How does a protein grip a surface that offers so little to hold? The site here is mostly a helix face of small side chains, alanine, valine and threonine, bordered by loops and a short strand with exposed backbone and a few charges. It belongs to a DUF3168 domain-containing protein from Nocardia, and our binder is a nanobody. Every structure and binding effect we discuss comes from computer prediction of the complex, with nothing measured.

The target sequence is: MPELVEFPAVETVVVAYLTARLAARGDPARIATAVPDPRPSRLVRVTAAGGGNDRLVLAARMVIVECWDTREPAAVELAELAHAILLAAARDPAEPRFRAVTTVGAPVNHEDPDTRCPRYQFTVSVDLRGTLFQPGPTAPEAPL

The starting nanobody is: EVQLVESGGGLVQAGGSLRLSCVASGITFGDNPLAWYRQPPGNERDWVATIVDGVTIYADSVKGRFTVSRDNAKNTLYLQMNSLEPEDTATYYCWDNNYQIWGQGTLVTVSS

Predicted complex (target, then binder):
């Protein structure tokens, strides 16, 4: 029977990495997978947008990253920073799960239609390393 | 009142182990991104580890020696510190990204 490969949830890995690296730079941005209510003024939202597992232990995952702030220059600076952090992730020994990160769409203005607050969005493709599923549990011995 | 309270710090010999706890009150950790930081004497606060759900990431200096975990039923974040070195001497702080709040810190002193 062929071995099964599991891949980590890409949203969770990206949120963890961005949280660690933005915090290391003293950036107070809140990093989330859903827009909190109330929305923080400086926010990075990470959304998985699909992908495939057409390599043995590597999976390509599309990730949409949205960056808000109160002023447009701050929102674009956050988007450019988050984008740069993710592009560097494949070279970061602290995060071995990223094999490669490739830009699919560079940061662009994508104003939030509900609030008209400044929002920049970019898209990356992330090649994640998978791990083998643990073998299924041995069936319990039936009492005889 | 919303607060994070760290505990478990103390004096330990090099090579020893400690387990730090951070208990939240007034909020629920849930799936919030959580982190540990440390501030060595006379230095800036450095990032140690982050946990988001079951996904963890560690600073290079602690990788393989420290383990971050969370127990949502107890609303508690943990840091298991093994193979402690004198360079690990610092005040350790818990941080919640969603609420943007820090704990008061717990001092860890590693003697040679």

Residues are numbered sequentially along each chain, without an antibody numbering scheme. At the outset, the binder's CDR2 and framework lie along the target helix from Thr12 to Ala23 and reach the loop from Pro93 to Arg97. CDR3 meets the target stretch from Pro28 to Ile31. This design is the current lead as we begin.

## Trial 1: CDR3

We start with p.Asn97Gln/p.Asn98Asp, and predicted binding is much weaker. In the lead, binder Asn97 hydrogen-bonds to the backbone of target Ala29 and Ile31, while Asn98 bonds to target Arg30. The variant finds no reliable binding pose. Glutamine may be too long for those backbone bonds, but we cannot separate the two mutations.

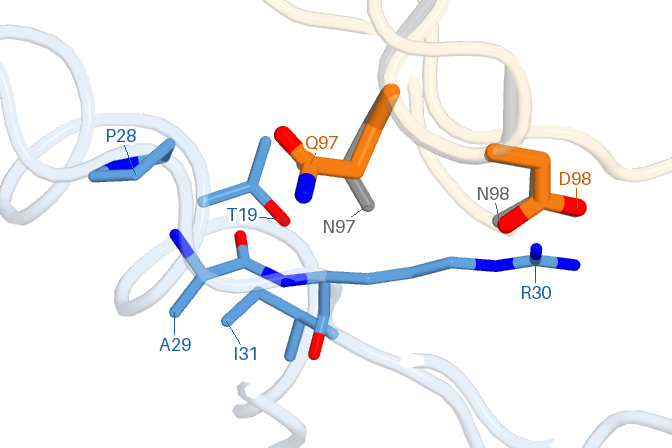
The p.Asn97Gln/p.Asn98Asp variant is laid onto the lead's pose near target Ala29, Arg30 and Ile31, with old side chains gray, new ones orange and target residues blue. Each close-up shows one of several predicted models, with close polar atoms joined by dashes; only those that persist from model to model count as bonds in the text.

## Trial 2: CDR1 and CDR2

The pair p.Asn32Tyr/p.Asp53Glu is disfavored by the calculation. Binder position 32 has no persistent target contact either way, and the longer Glu53 rests on target Thr12, which aspartate only grazed. Elsewhere, CDR3 loses packing against target Thr19 and Arg30, and binder Ile57 trades target Glu95 for Ala20. The cost may be indirect.

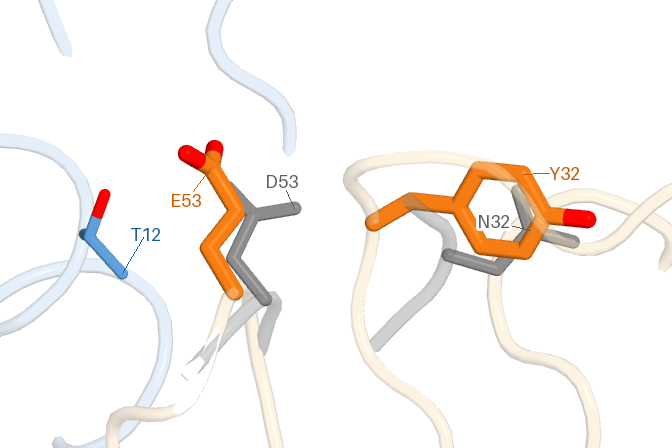
The p.Asn32Tyr/p.Asp53Glu mutations are shown with target Thr12.

## Trial 3: CDR2

On its own, p.Ile57Phe is predicted to impair binding severely. Binder Ile57 sits between the target's helix and loop, touching Tyr17, Ala94 and Glu95. With phenylalanine the complex cannot be placed with confidence, suggesting that this niche is too tight for a rigid ring.

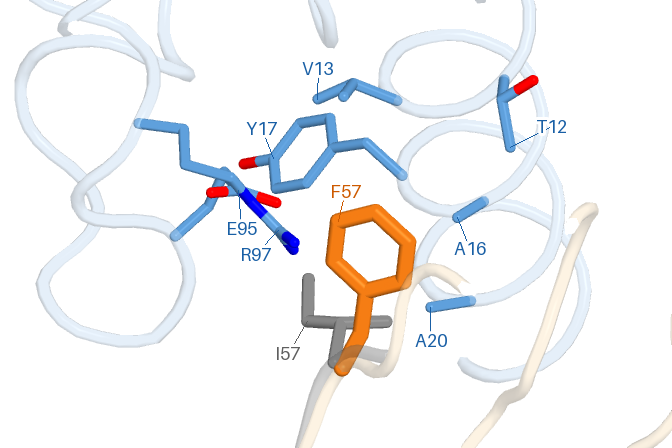
The p.Ile57Phe variant is overlaid on the lead's pose near target Tyr17, Ala20 and Glu95.

## Trial 4: CDR1 and CDR2

With p.Pro33Leu/p.Tyr58Trp, predicted affinity is far lower. Binder Pro33 normally lies against target Thr19, whereas Tyr58 just brushes target Ala94. No dependable pose emerges. Losing proline could loosen CDR1, although the bulkier tryptophan may share the blame.

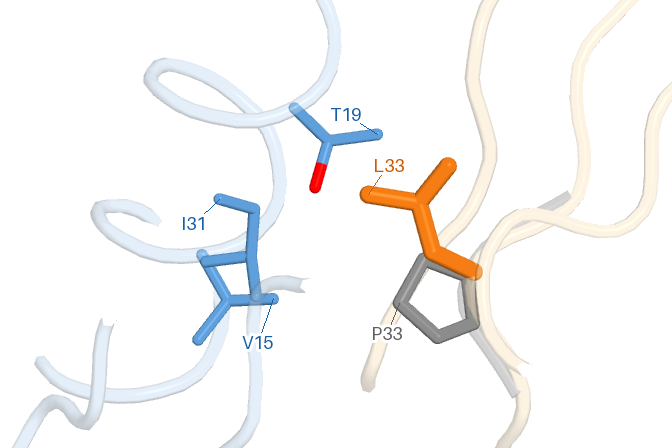
The p.Pro33Leu mutation is superimposed on the lead's pose beside target Val15, Thr19 and Ile31.

## Trial 5: CDR2 and CDR3

Next comes p.Thr50Asp/p.Thr56Leu/p.Tyr58Asn/p.Asn98Ser, which the calculation strongly disfavors. In the lead, binder Thr50 covers target Ala16 and Thr19, the Thr56 backbone bonds to target Arg97, and Asn98 holds target Arg30. Again we get no trustworthy pose. Burying a charge at position 50 is a plausible penalty, but it is one of four changes.

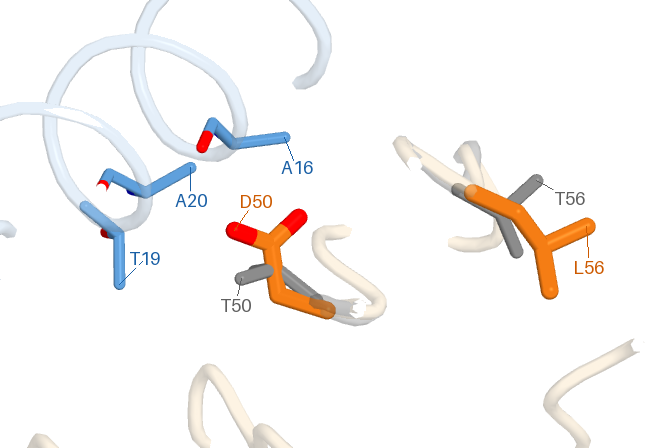
The p.Thr50Asp/p.Thr56Leu mutations are laid onto the lead's pose with target Ala16, Thr19 and Ala20.

## Trial 6: CDR2

The single mutation p.Thr50Val makes predicted binding much stronger. Valine has nearly the shape of threonine, with a methyl in place of the hydroxyl. It keeps target Ala16 and Thr19 and adds Ala20, although binder Asn97 loses its packing on Thr19. We can infer that this largely nonpolar patch prefers carbon to a polar group that must shed water. This variant becomes the current lead.

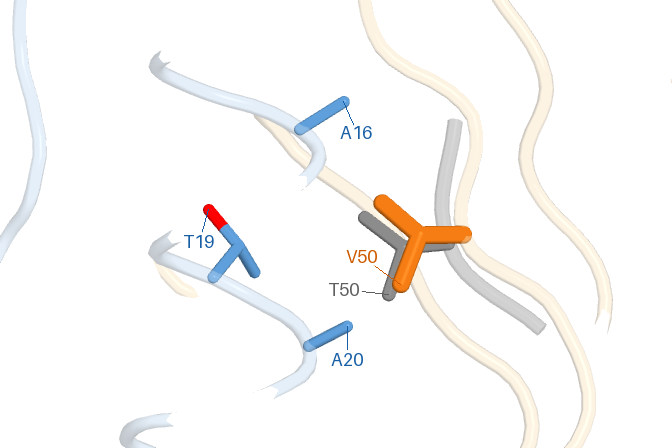
The p.Thr50Val mutation is shown against target Ala16, Thr19 and Ala20.

## Trial 7: CDR3

For p.Asn98Gln/p.Gln100Leu, predicted affinity is higher. Binder Gln98 keeps the backbone hydrogen bond to target Arg30, but replaces the side-chain bond with packing. Leu100 stays on target Pro28, giving up glutamine's bond to its backbone, and binder Asn97 now packs against Arg30. Exposed hydrogen bonds compete with water, so nonpolar contact may be worth more here. Both mutations enter the current lead.

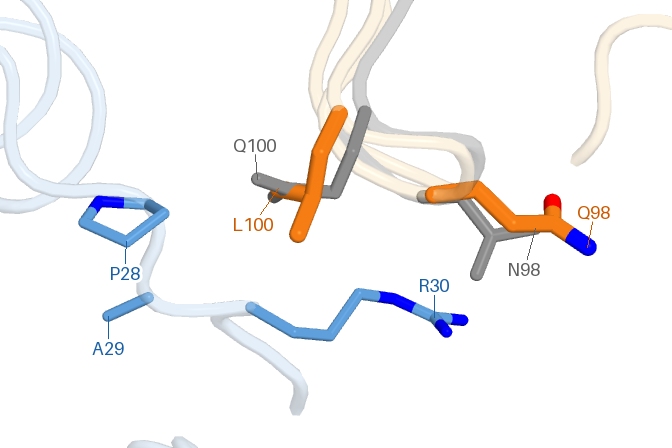
The p.Asn98Gln/p.Gln100Leu mutations appear beside target Pro28, Ala29 and Arg30.

## Trial 8: CDR2

After p.Val55Leu/p.Tyr58Asp, predicted binding is essentially unchanged. Binder Leu55 retains target Thr12 and Val13 and extends to Arg97, while position 58 still only skims target Ala94. Framework Lys63 of the binder loses its bond to the target Pro93 backbone. Gain and loss may cancel, and we keep the lead.

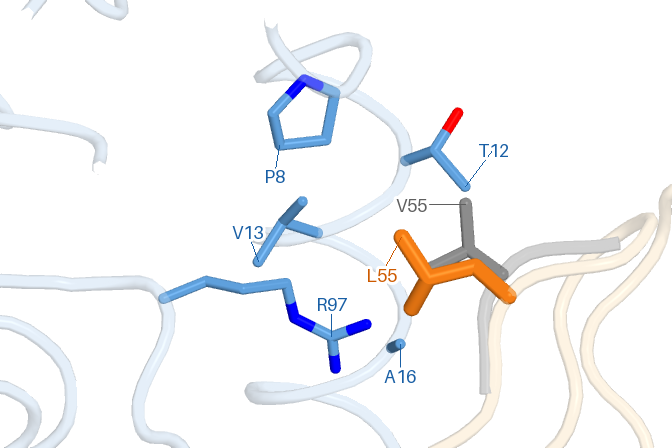
The p.Val55Leu mutation is shown near target Thr12, Val13 and Arg97.

## Trial 9: CDR2

The calculation is indifferent to p.Asp53Glu/p.Tyr58Asp. Both binder positions remain peripheral, scarcely reaching target Thr12 and Ala94, respectively. The binder's Lys63 bond disappears again, which points to the shared Asp58, perhaps drawing the lysine away. Neither mutation is kept.

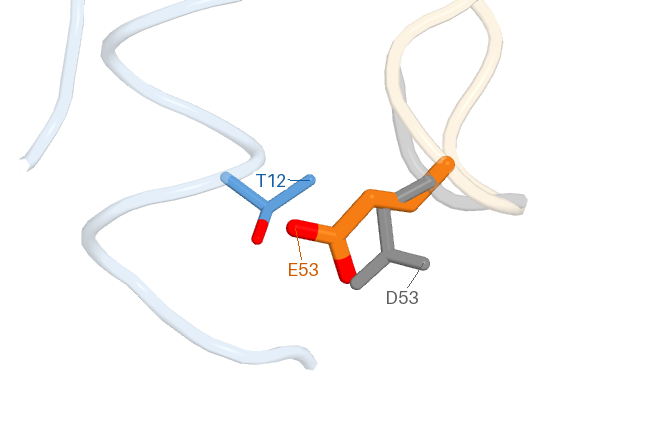
The p.Asp53Glu mutation is shown next to target Thr12.

## Trial 10: CDR1 and CDR2

Combining p.Pro33Leu/p.Ile57Trp is predicted to impair binding greatly. In the current lead, binder Pro33 touches target Val15 and Thr19, and Ile57 nestles among target Ala16, Tyr17, Ala94 and Glu95. The variant has no credible pose. Tryptophan probably crowds the niche as phenylalanine seemed to, though the proline change confounds this.

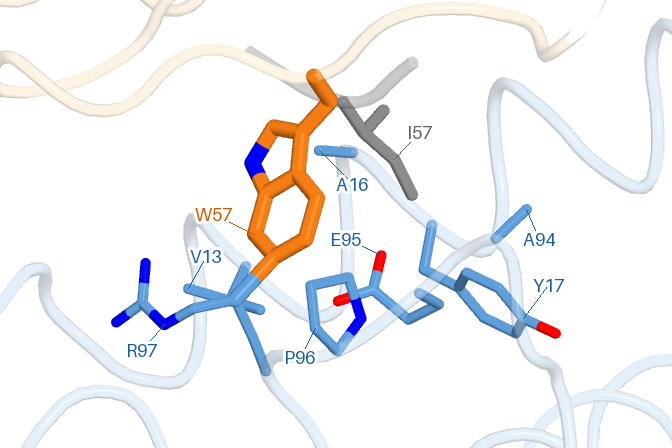
The p.Ile57Trp mutation is overlaid on the lead's pose among target Ala16, Tyr17, Ala94 and Glu95.

## Trial 11: CDR2 and CDR3

With p.Val52Trp/p.Val55Tyr/p.Tyr58Phe/p.Leu100Met, predicted binding is far weaker. Binder Trp52 keeps target Thr12 and Val15 but swaps Ala16 for Thr33. Tyr55 adds target Ala16 and a hydrogen bond to Glu95, and binder Asp53 bonds to target Thr12. Positions 58 and 100 keep their contacts. Yet the binder's Thr56 backbone lets go of target Arg97. Perhaps the large rings displace CDR2; extra contacts need not mean a better fit.

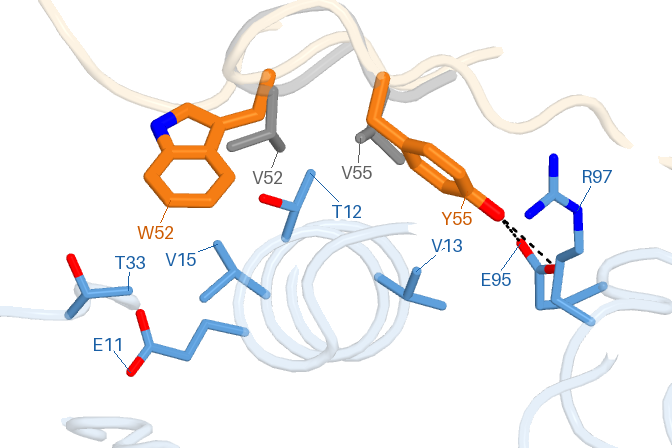
The p.Val52Trp/p.Val55Tyr mutations are shown with target Thr12, Val15, Thr33, Glu95 and Arg97.

## Trial 12: CDR3

Now take p.Asn97Asp alone: predicted affinity is much lower. Binder Asn97 bonds to the backbone of target Ala29 and Ile31, and the aspartate variant yields no convincing pose. Aspartate is almost the same size, but cannot donate a hydrogen bond to a backbone carbonyl. That loss apparently outweighs any attraction to nearby target Arg30.

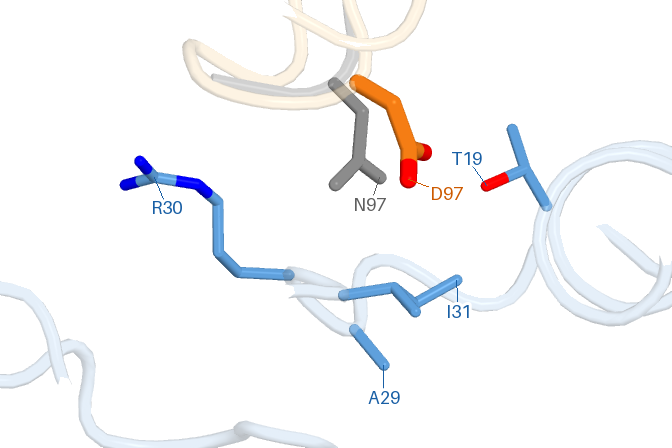
The p.Asn97Asp variant is laid onto the lead's pose near target Ala29, Arg30 and Ile31.

## Trial 13: CDR2

The isomer swap p.Ile57Leu leaves predicted affinity about level. Binder Leu57 keeps target Tyr17 and Glu95 while losing Ala16 and Ala94. The niche seems to tolerate different branching at the same volume. Isoleucine stays in the lead.

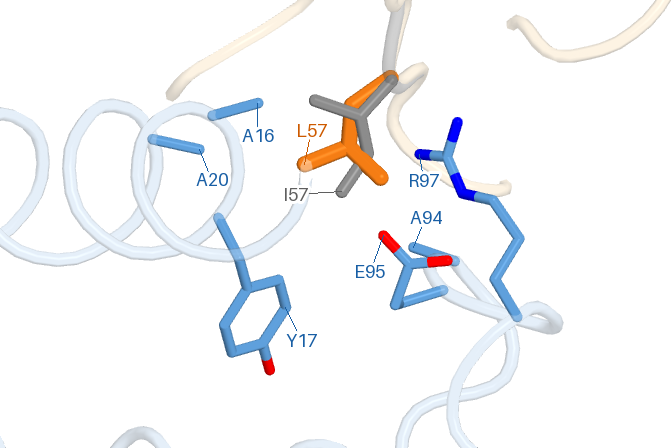
The p.Ile57Leu mutation is shown among target Ala16, Tyr17, Ala94 and Glu95.

## Trial 14: CDR1, CDR2 and CDR3

The set p.Phe29Leu/p.Asp53Glu/p.Val55Leu/p.Tyr99Asn is favored by the calculation. Binder positions 29 and 99 make no lasting target contact before or after, Glu53 grazes target Thr12, and Leu55 again reaches target Arg97. Around target Arg30, the binder's Asn32 backbone and Asn97 gain hydrogen bonds while the Gln98 backbone loses one. The loops may have settled differently, but no single mutation can take the credit. All four join the current lead.

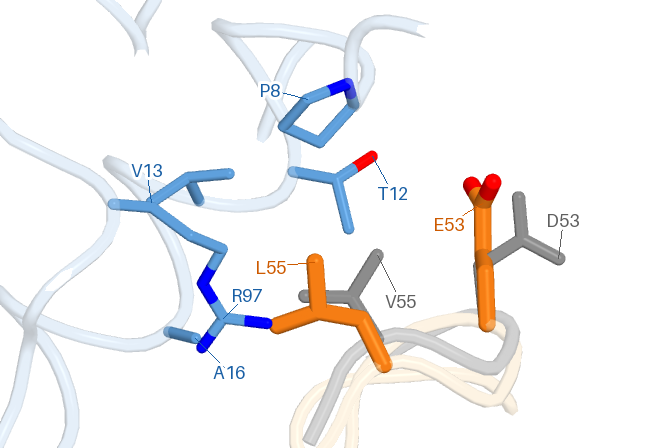
The p.Asp53Glu/p.Val55Leu mutations are shown with target Thr12, Val13 and Arg97.

## Trial 15: CDR2 and CDR3

Under p.Ile57Leu/p.Asn97Val, predicted binding is much weaker. Binder Leu57 exchanges target Ala16 and Ala94 for Ala20. Val97 merely rests on target Thr19, without the bonds to Ala29, Arg30 and Ile31. The binder also loses hydrogen bonds from Asn32 and Tyr37, and Trp47 leaves target Ala94. Since Leu57 alone was neutral in the previous lead, the missing amide is the likelier cause.

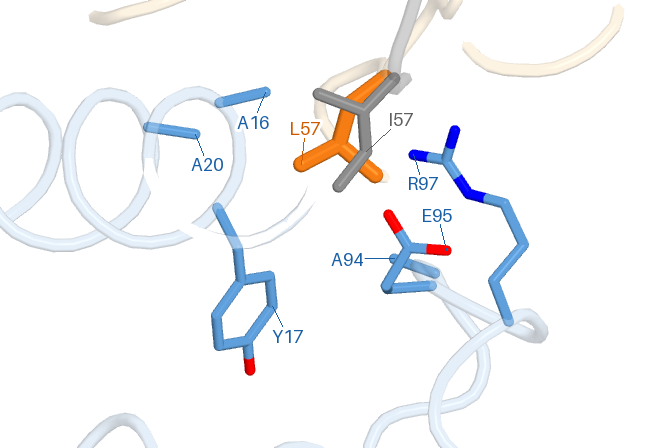
The p.Ile57Leu mutation is shown near target Tyr17, Ala20 and Glu95.

## What the target asks for

The best design is the lead from trial 14, p.Phe29Leu/p.Thr50Val/p.Asp53Glu/p.Val55Leu/p.Asn98Gln/p.Tyr99Asn/p.Gln100Leu. Its interface is confidently modelled, and its predicted binding is much stronger than at the start.

Its sequence is: EVQLVESGGGLVQAGGSLRLSCVASGITLGDNPLAWYRQPPGNERDWVAVIVEGLTIYADSVKGRFTVSRDNAKNTLYLQMNSLEPEDTATYYCWDNQNLIWGQGTLVTVSS

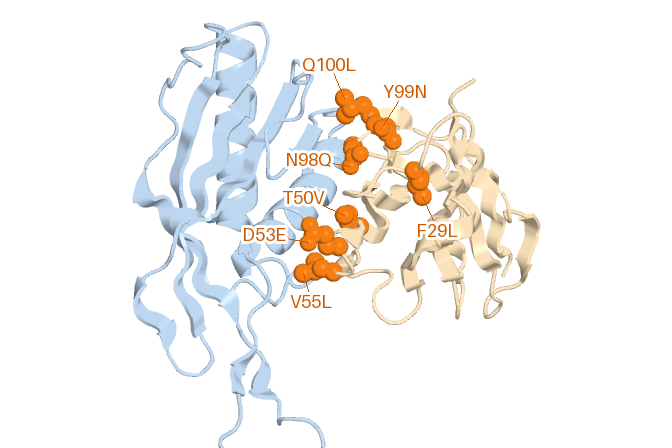
The whole final complex is shown with the target pale blue, the binder pale orange and side chains that differ from the start as orange spheres.

Along the target helix, the predictions favor compact, nonpolar binder side chains: valine at 50 most clearly, with Pro33, Val52 and leucine or valine at 55. Binder Tyr37, Trp47, Trp95 and Trp102, never varied, cover the helix's far end. Between helix and loop, position 57 suits isoleucine or leucine, supported by the Thr56 backbone bond to target Arg97.

At the target's exposed backbone, the predictions favor keeping binder Asn97, whose amide appears to have the right length and donor chemistry. Beside it, Gln98 and Leu100 pack on target Arg30. Binder positions 53 and 58 seem more permissive.

The calculations argue against an aromatic ring at 57 and against replacing Asn97. Less certainly, because these came with other mutations, they suggest avoiding large rings at 52 and 55, a charge at 50, and the loss of Pro33.